# A nanobody interface on archaeal ribosomal protein uL29

The surface that this nanobody covered on archaeal uL29, a protein of the large ribosomal subunit, was mostly helical. It combined a cluster of glutamates, a central lysine and a hydrophobic patch with a neighbouring loop whose backbone was open to hydrogen bonding.

Target sequence: MPILRMSQIREMSREDQERRLEEFRTELSKVKTMIKAGGSIENPGRVKALKKTIARVLTVMREEELAS

Starting nanobody: DVQLVESGGGLVQPGGSLRLSCAASGFTSGITEWGWFRQAPGKEREFIGAILGISGITFYAVSVKGRFTISRDNSKNTLYLQMNSLRPEDTAVYYCAADVNMDSDIFDFDYWGQGTLVTVSS

Backbone model:
């Protein structure tokens, strides 16, 4: 299951989209810091899902900018 | 009125298993990070592992890798620590920790439980 579906993102205000994007980027930064420190990550599929969710949010934001 | 309460500690033989729980109450914001720590007598507090609140990605210290598993049940606002293949050196008070801030420090928690004692002895 994805963290957010495209339809969920499209229902959000731009303000909510930006807030969620910041949250996802912060978590991805924490993952990268832990990997560099030699920590053990057990959920590699969840890291991929996080990256995909960031991409989905950016895609919707770009689509809405082009339509305005 | 924010509270974290650990339970499930006790006496267990080497090689045994134990499951700890941490129930959270009074949080008005979503928990952005959960962590487990432990402290043996006369030693510094040791990080065990963490779970990120949004993605659910988990991290473990090398000392417990492959033996301990962190999980959570968001519907009960509860964090779990499954401890397998326990050793005498796992004897410690185990603490649950939580944070509600989105920051870049993965080991800096604002809220702490009172601890639950785990003793591994033959």
């Amino acid at each position: 299951m994805p963290i957010l579906r495209m339809s969920q993102i499209r229902e959000m205000s731009r303000e909510d989209q930006e807030r969620r994007l910041e949250e996802f980027r912060t978590e991805l930064s924490k993952v990268k810091t832990m990997i560099k420190a030699g920590g053990s990550i057990e959920n590699p599929g969840r890291v991929k899902a996080l990256k995909k969710t960031i991409a989905r949010v950016l895609t919707v934001m770009r689509e809405e900018e082009l339509a305005s | 009125d924010v509270q974290l309460v650990e339970s499930g500690g006790g006496l267990v033989q080497p090689g045994g298993s134990l499951r700890l729980s941490c129930a959270a109450s009074g949080f008005t914001s979503g928990i952005t990070e959960w962590g487990w720590f432990r402290q043996a007598p006369g030693k510094e507090r040791e990080f065990i592992g963490a779970i990120l609140g949004i993605s659910g990605i988990t991290f473990y210290a090398v000392s417990v890798k492959g033996r301990f598993t962190i999980s959570r049940d968001n519907s009960k606002n509860t964090l779990y620590l499954q401890m397998n293949s326990l050793r005498p050196e796992d004897t410690a008070v185990y603490y649950c920790a939580a944070d509600v801030n989105m920051d870049s420090d993965i080991f800096d928690f604002d809220y702490w439980g009172q601890g639950t004692l785990v003793t591994v002895s033959s």

All structures and all effects of mutation were inferred from computational predictions rather than measured. Numbering runs sequentially along each chain and follows no antibody scheme. Target residues are labelled as such, and all others are the binder's.

At the start, CDR2 reached from target E23 and E27 to the loop at target E42 and N43, while CDR3 lay along target T26, K30 and M34. Each mutant was built on the current lead, the best design up to that point.

## The acidic helix face

The first mutant combined T32→R in CDR1 with S104→R in CDR3, replacing residues that only grazed target E27 and K30, respectively. The short version for this pair: likely better binding, and it became the current lead. R32 formed a salt bridge with target E23, while R104 formed one with target E22 and rested on target T26. Long, positive side chains probably suited this acidic edge, though neither was tested alone.

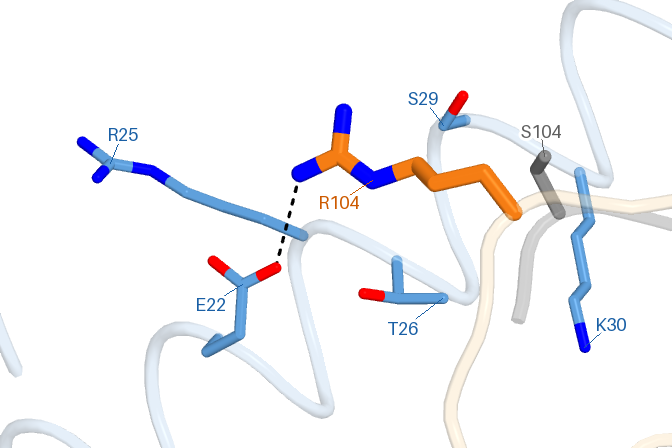
S104→R beside target E22, R25, T26, S29 and K30, with the old side chain gray, the new one orange and target residues blue. In every panel, a dashed line is a polar contact in that particular model; the text follows the consensus of the predictions, so the two can differ.

L52→Y and I57→V changed two CDR2 residues, the leucine lying against target E27 and the isoleucine against target V31, R46 and V47. Together they were likely a setback and were not kept. Neither new residue could be placed reliably, so contacts offered no explanation.

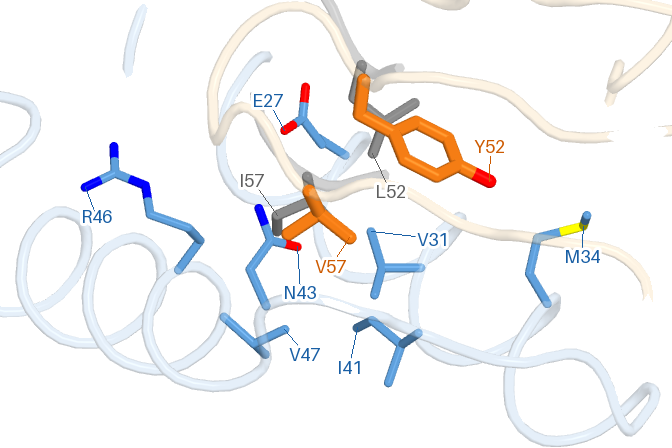
I57→V and L52→Y with target E27, V31, M34, I41, N43, R46 and V47.

S55→D, D103→K and R104→H came together. S55 had hydrogen-bonded to target E27 and R46, D103 had a backbone hydrogen bond with target K30, and R104 had paired with target E22. Placed in the current lead, the three shifted predicted binding unfavorably and were dropped. D55 touched target I3 but sat near the like charge of target E27, H104 lacked the salt bridge, and I54 lost hold of target F24 and E27. Repulsion and the missing ion pair may both have contributed.

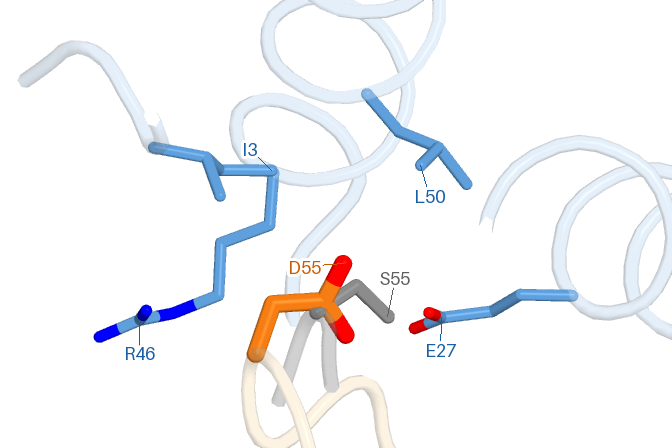
S55→D with target I3, E27, R46 and L50.

L52→H changed only the leucine resting on target E27. Binding was modelled for this mutation, which hurt it badly, and leucine stayed. The histidine had no dependable placement. A polar ring may be a poor substitute for an aliphatic group against the glutamate's hydrocarbon stem.

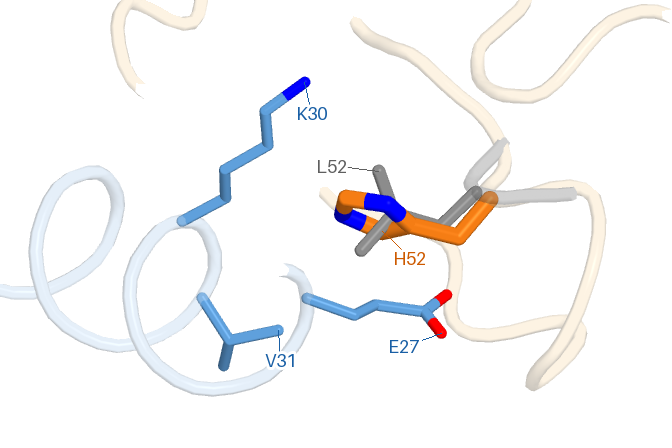
L52→H with target E27, K30 and V31.

## CDR2 between helix and loop

G53→M added a side chain where glycine had scarcely reached target E27. In short, binding was likely much better, and this mutant became the current lead. M53 itself still only brushed that glutamate, but T58 now packed against target E42 and D99 gained a salt bridge with target K30. Direct contact did not explain the gain; methionine may have steadied the shape of CDR2.

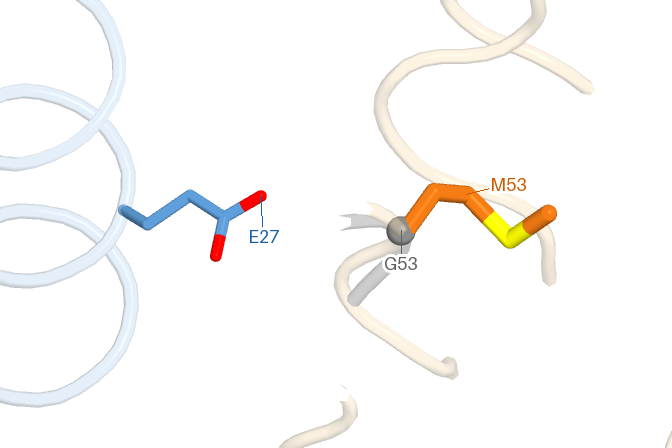
G53→M with target E27.

L52→Y was paired with T58→N. L52 had lain across target E27 and K30, and T58 had made backbone hydrogen bonds with target E42 and N43. The pair was likely a step backward, leaving the lead unchanged. Y52 reached target V31 and N58 added a hydrogen bond to target E42, but I54 came away from target E23 and F24. The larger ring may have displaced its neighbours, although its effect was not isolated.

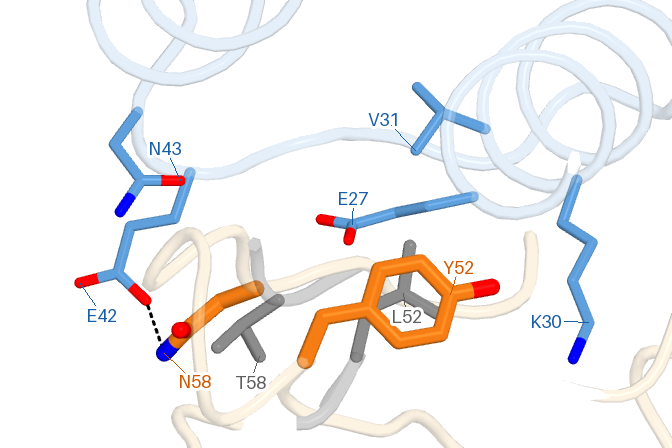
T58→N and L52→Y with target E27, K30, V31, E42 and N43.

L52→N put an amide in place of the leucine spanning target E27 and K30. In the current lead, it shifted predicted binding sharply for the worse and was set aside. No reliable arrangement emerged for N52. Since asparagine is close to leucine in size, nonpolar character probably mattered here.

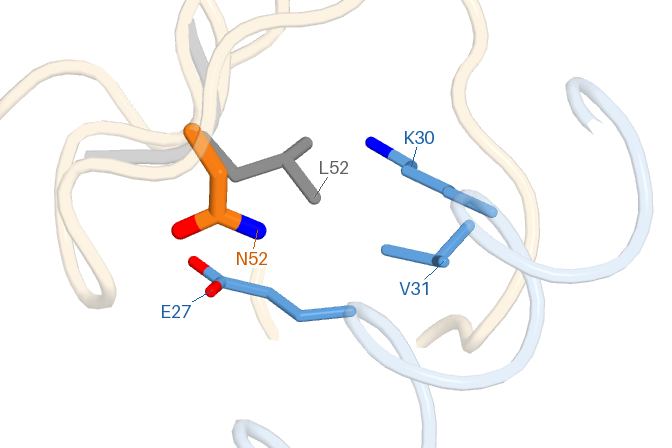
L52→N laid onto the earlier design's pose, with target E27, K30 and V31.

## Around target E23 and K30

I54→A and M102→P replaced an isoleucine touching target E23, F24 and E27 and a CDR3 methionine touching target E22 and E23. When binding was computed, the pair neither helped nor hurt, and it was not adopted. A54 kept the contact with target F24 and the backbone hydrogen bond to target E27. P102 made little contact, and D99 lost its salt bridge, suggesting that these peripheral interactions were dispensable.

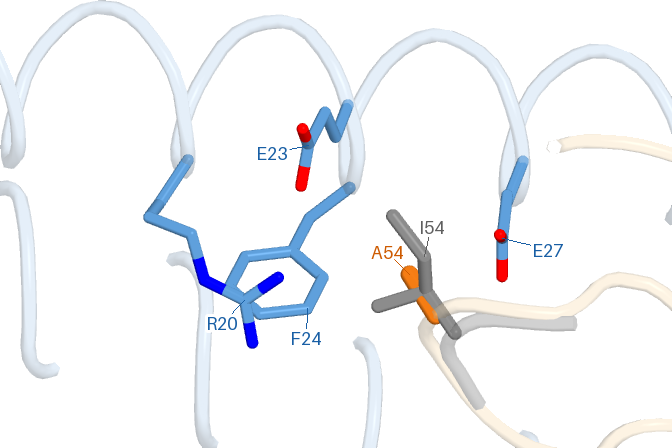
I54→A with target R20, E23, F24 and E27.

I54→S exchanged the same isoleucine, on target E23, F24 and E27, for a small polar residue. The short version: likely no change in binding, so I54 remained. Serine hydrogen-bonded to both glutamates and preserved the backbone bond. As with alanine, the main chain seemed to matter more than side-chain bulk.

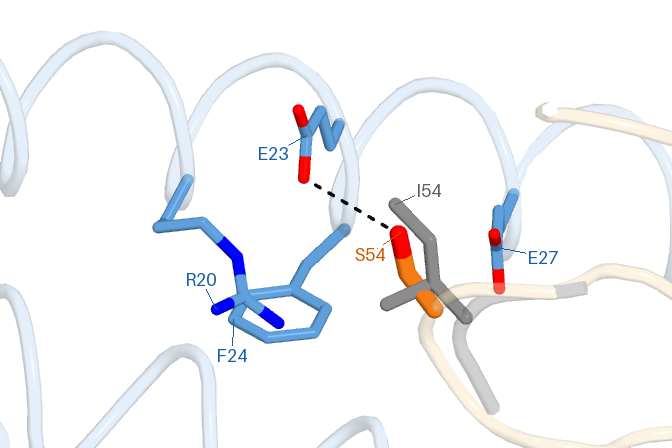
I54→S with target R20, E23, F24 and E27.

E33→N neutralized a CDR1 residue that had formed a salt bridge with target K30. It was likely a wash and was not carried forward. N33 hydrogen-bonded to the same lysine, while the D99 and R104 salt bridges disappeared. Those ion pairs apparently counted for less than their presence suggested.

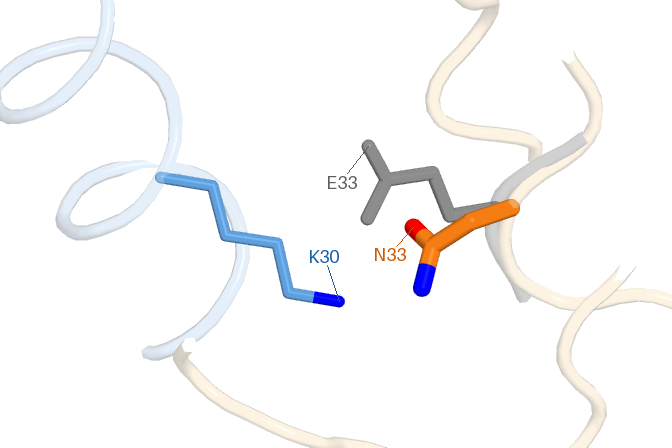
E33→N with target K30.

L52→W, D99→E and F107→V altered the leucine on target E27 and K30, the aspartate paired with target K30, and the phenylalanine on target M34. Added to the current lead, they moved predicted binding strongly in the unfavorable direction and were discarded. E99 and V107 held no consistent contact. W52 reached target V31, while I54 lost its backbone bond to target E27. Crowding at position 52 was a plausible cause, but the mutations were not separated here.

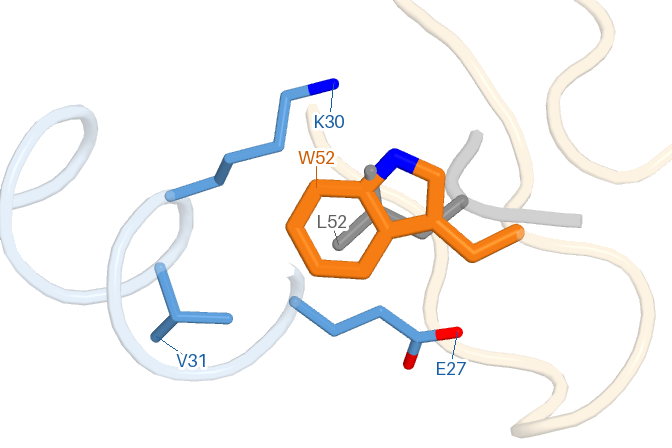
L52→W with target E27, K30 and V31.

## The target loop and the adjoining helices

R32→Y, T58→I and D103→G spanned all three CDRs. R32 had paired with target E23 while sitting near the positive target R19, T58 had lain along target E42 and N43, and D103 had a backbone bond with target K30. Binding was modelled for the trio, which helped, and this became the current lead. I58 and G103 retained the backbone bonds, while Y32 only skimmed target E23 and E27. Relief of repulsion from target R19 may have contributed, but no single mutation could be credited.

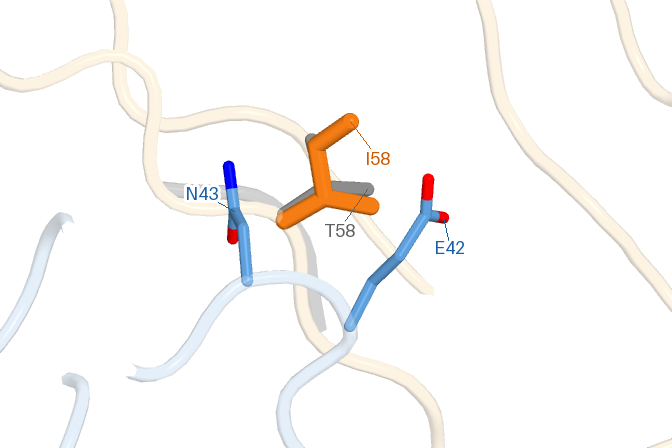
T58→I with target E42 and N43.

I54→R, I57→E and F107→W replaced three hydrophobic residues. I54 had touched target E23, F24 and E27, I57 had nestled among target V31, R46, V47 and L50, and F107 had met target M34. In brief, binding was likely far worse, and the lead stood. None of the new residues could be positioned with confidence. Burying a charge at position 57 was a reasonable but unproven suspect.

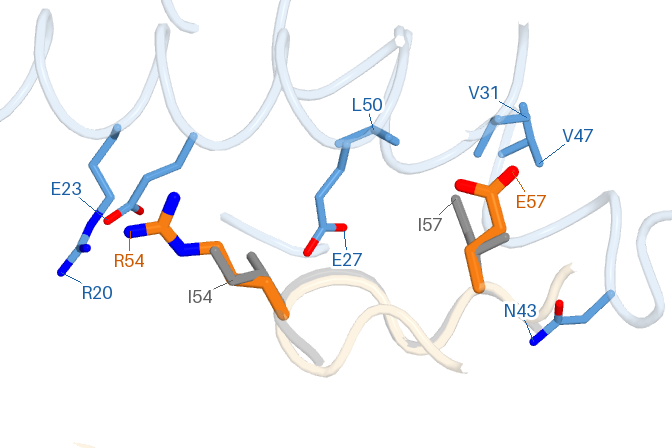
I57→E and I54→R with target R20, E23, E27, V31, N43, V47 and L50.

F107→V alone removed the CDR3 ring resting on target M34. It was likely a wash, and phenylalanine was retained. V107 made no lasting contact, so the ring appeared to add little. By inference, the earlier loss with L52→W, D99→E and F107→V owed more to the other two mutations.

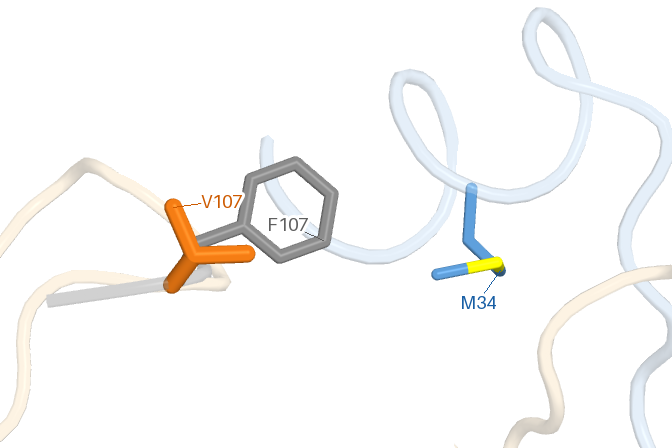
F107→V with target M34.

L52→N, I54→K and I58→H changed CDR2 where it met target E27 and K30, target E23, F24 and E27, and target E42 and N43, respectively. Placed in the current lead, they shifted expected binding very unfavorably and were not kept. Their positions were too uncertain to interpret, though L52→N alone had already produced a large predicted loss.

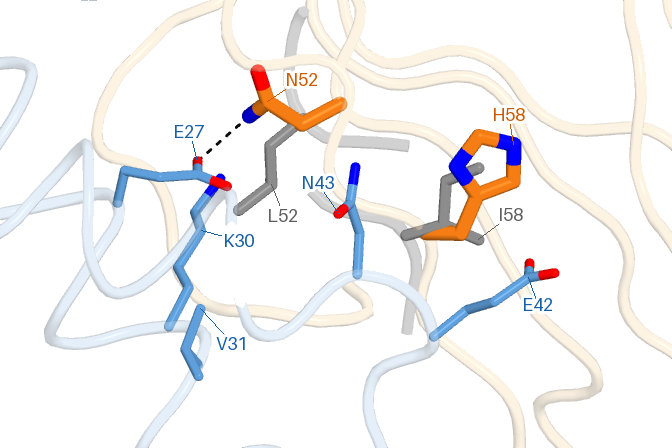
I58→H and L52→N with target E27, K30, V31, E42 and N43.

L52→Y and R104→N replaced the leucine on target E27 and K30 and the arginine paired with target E22. Binding was computed for the pair, which hurt it, so the lead was unchanged. Y52 again reached target V31 as I54 withdrew from target E23 and F24. N104 made a backbone bond with target K30, but the salt bridges from positions 33 and 104 were gone. The recurring changes at I54 suggested crowding by tyrosine.

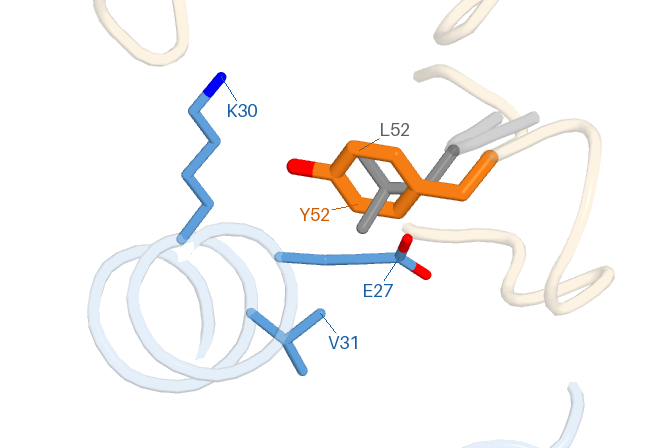
L52→Y with target E27, K30 and V31.

S55→L and I58→F enlarged the serine bonded to target E27 and R46 and the isoleucine along target E42 and N43. The short version: likely much worse binding, and neither was kept. L55 spread over target I3, F24, E27 and L50 but lacked serine's side-chain hydrogen bond. F58 preserved its position's contacts, while G56 lost a backbone bond to target N43 and I57 left target L50. Added bulk at either site may have unseated CDR2.

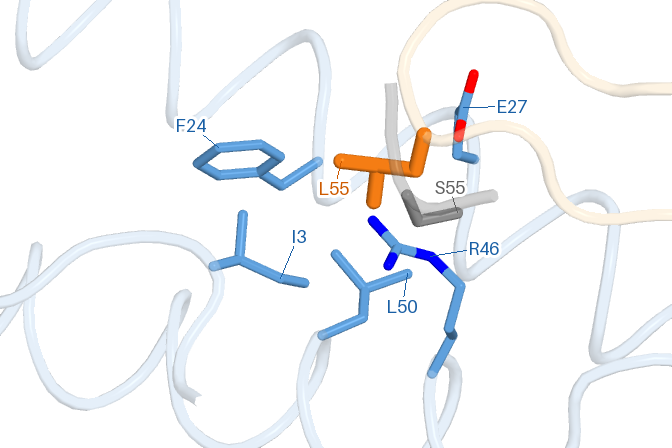
S55→L with target I3, F24, E27, R46 and L50.

## The assembled interface

The best design overall differed from the start by T32→Y, G53→M, T58→I, D103→G and S104→R. It was predicted to bind far better, with a confidently modelled interface.

Final nanobody: DVQLVESGGGLVQPGGSLRLSCAASGFTSGIYEWGWFRQAPGKEREFIGAILMISGIIFYAVSVKGRFTISRDNSKNTLYLQMNSLRPEDTAVYYCAADVNMGRDIFDFDYWGQGTLVTVSS

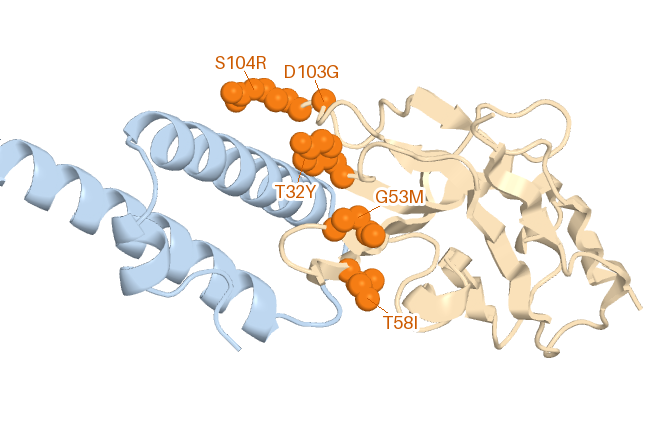
The whole final complex, with the target pale blue, the binder pale orange and side chains that differ from the start as orange spheres.

The predictions favored an interface carried by CDR2. They preferred leucine at 52 against target E27 and K30, and methionine over glycine at 53, the only gain traced to a single mutation. Combined mutants also pointed to a small hydrogen-bonding serine at 55 and isoleucine at 57 in the hydrophobic patch. Positions 58 and 60 held the target loop through backbone bonds, and arginine at 104 appeared to suit target E22.

The models tolerated small residues at 54, asparagine at 33 and valine at 107. They argued most clearly against polar residues at 52, and every mutant with an aromatic ring there also fell behind. With less certainty, they disfavored negative charge at 55 or 57 and added bulk at 55 and 58 together, where extra local contacts came at the expense of neighbouring ones.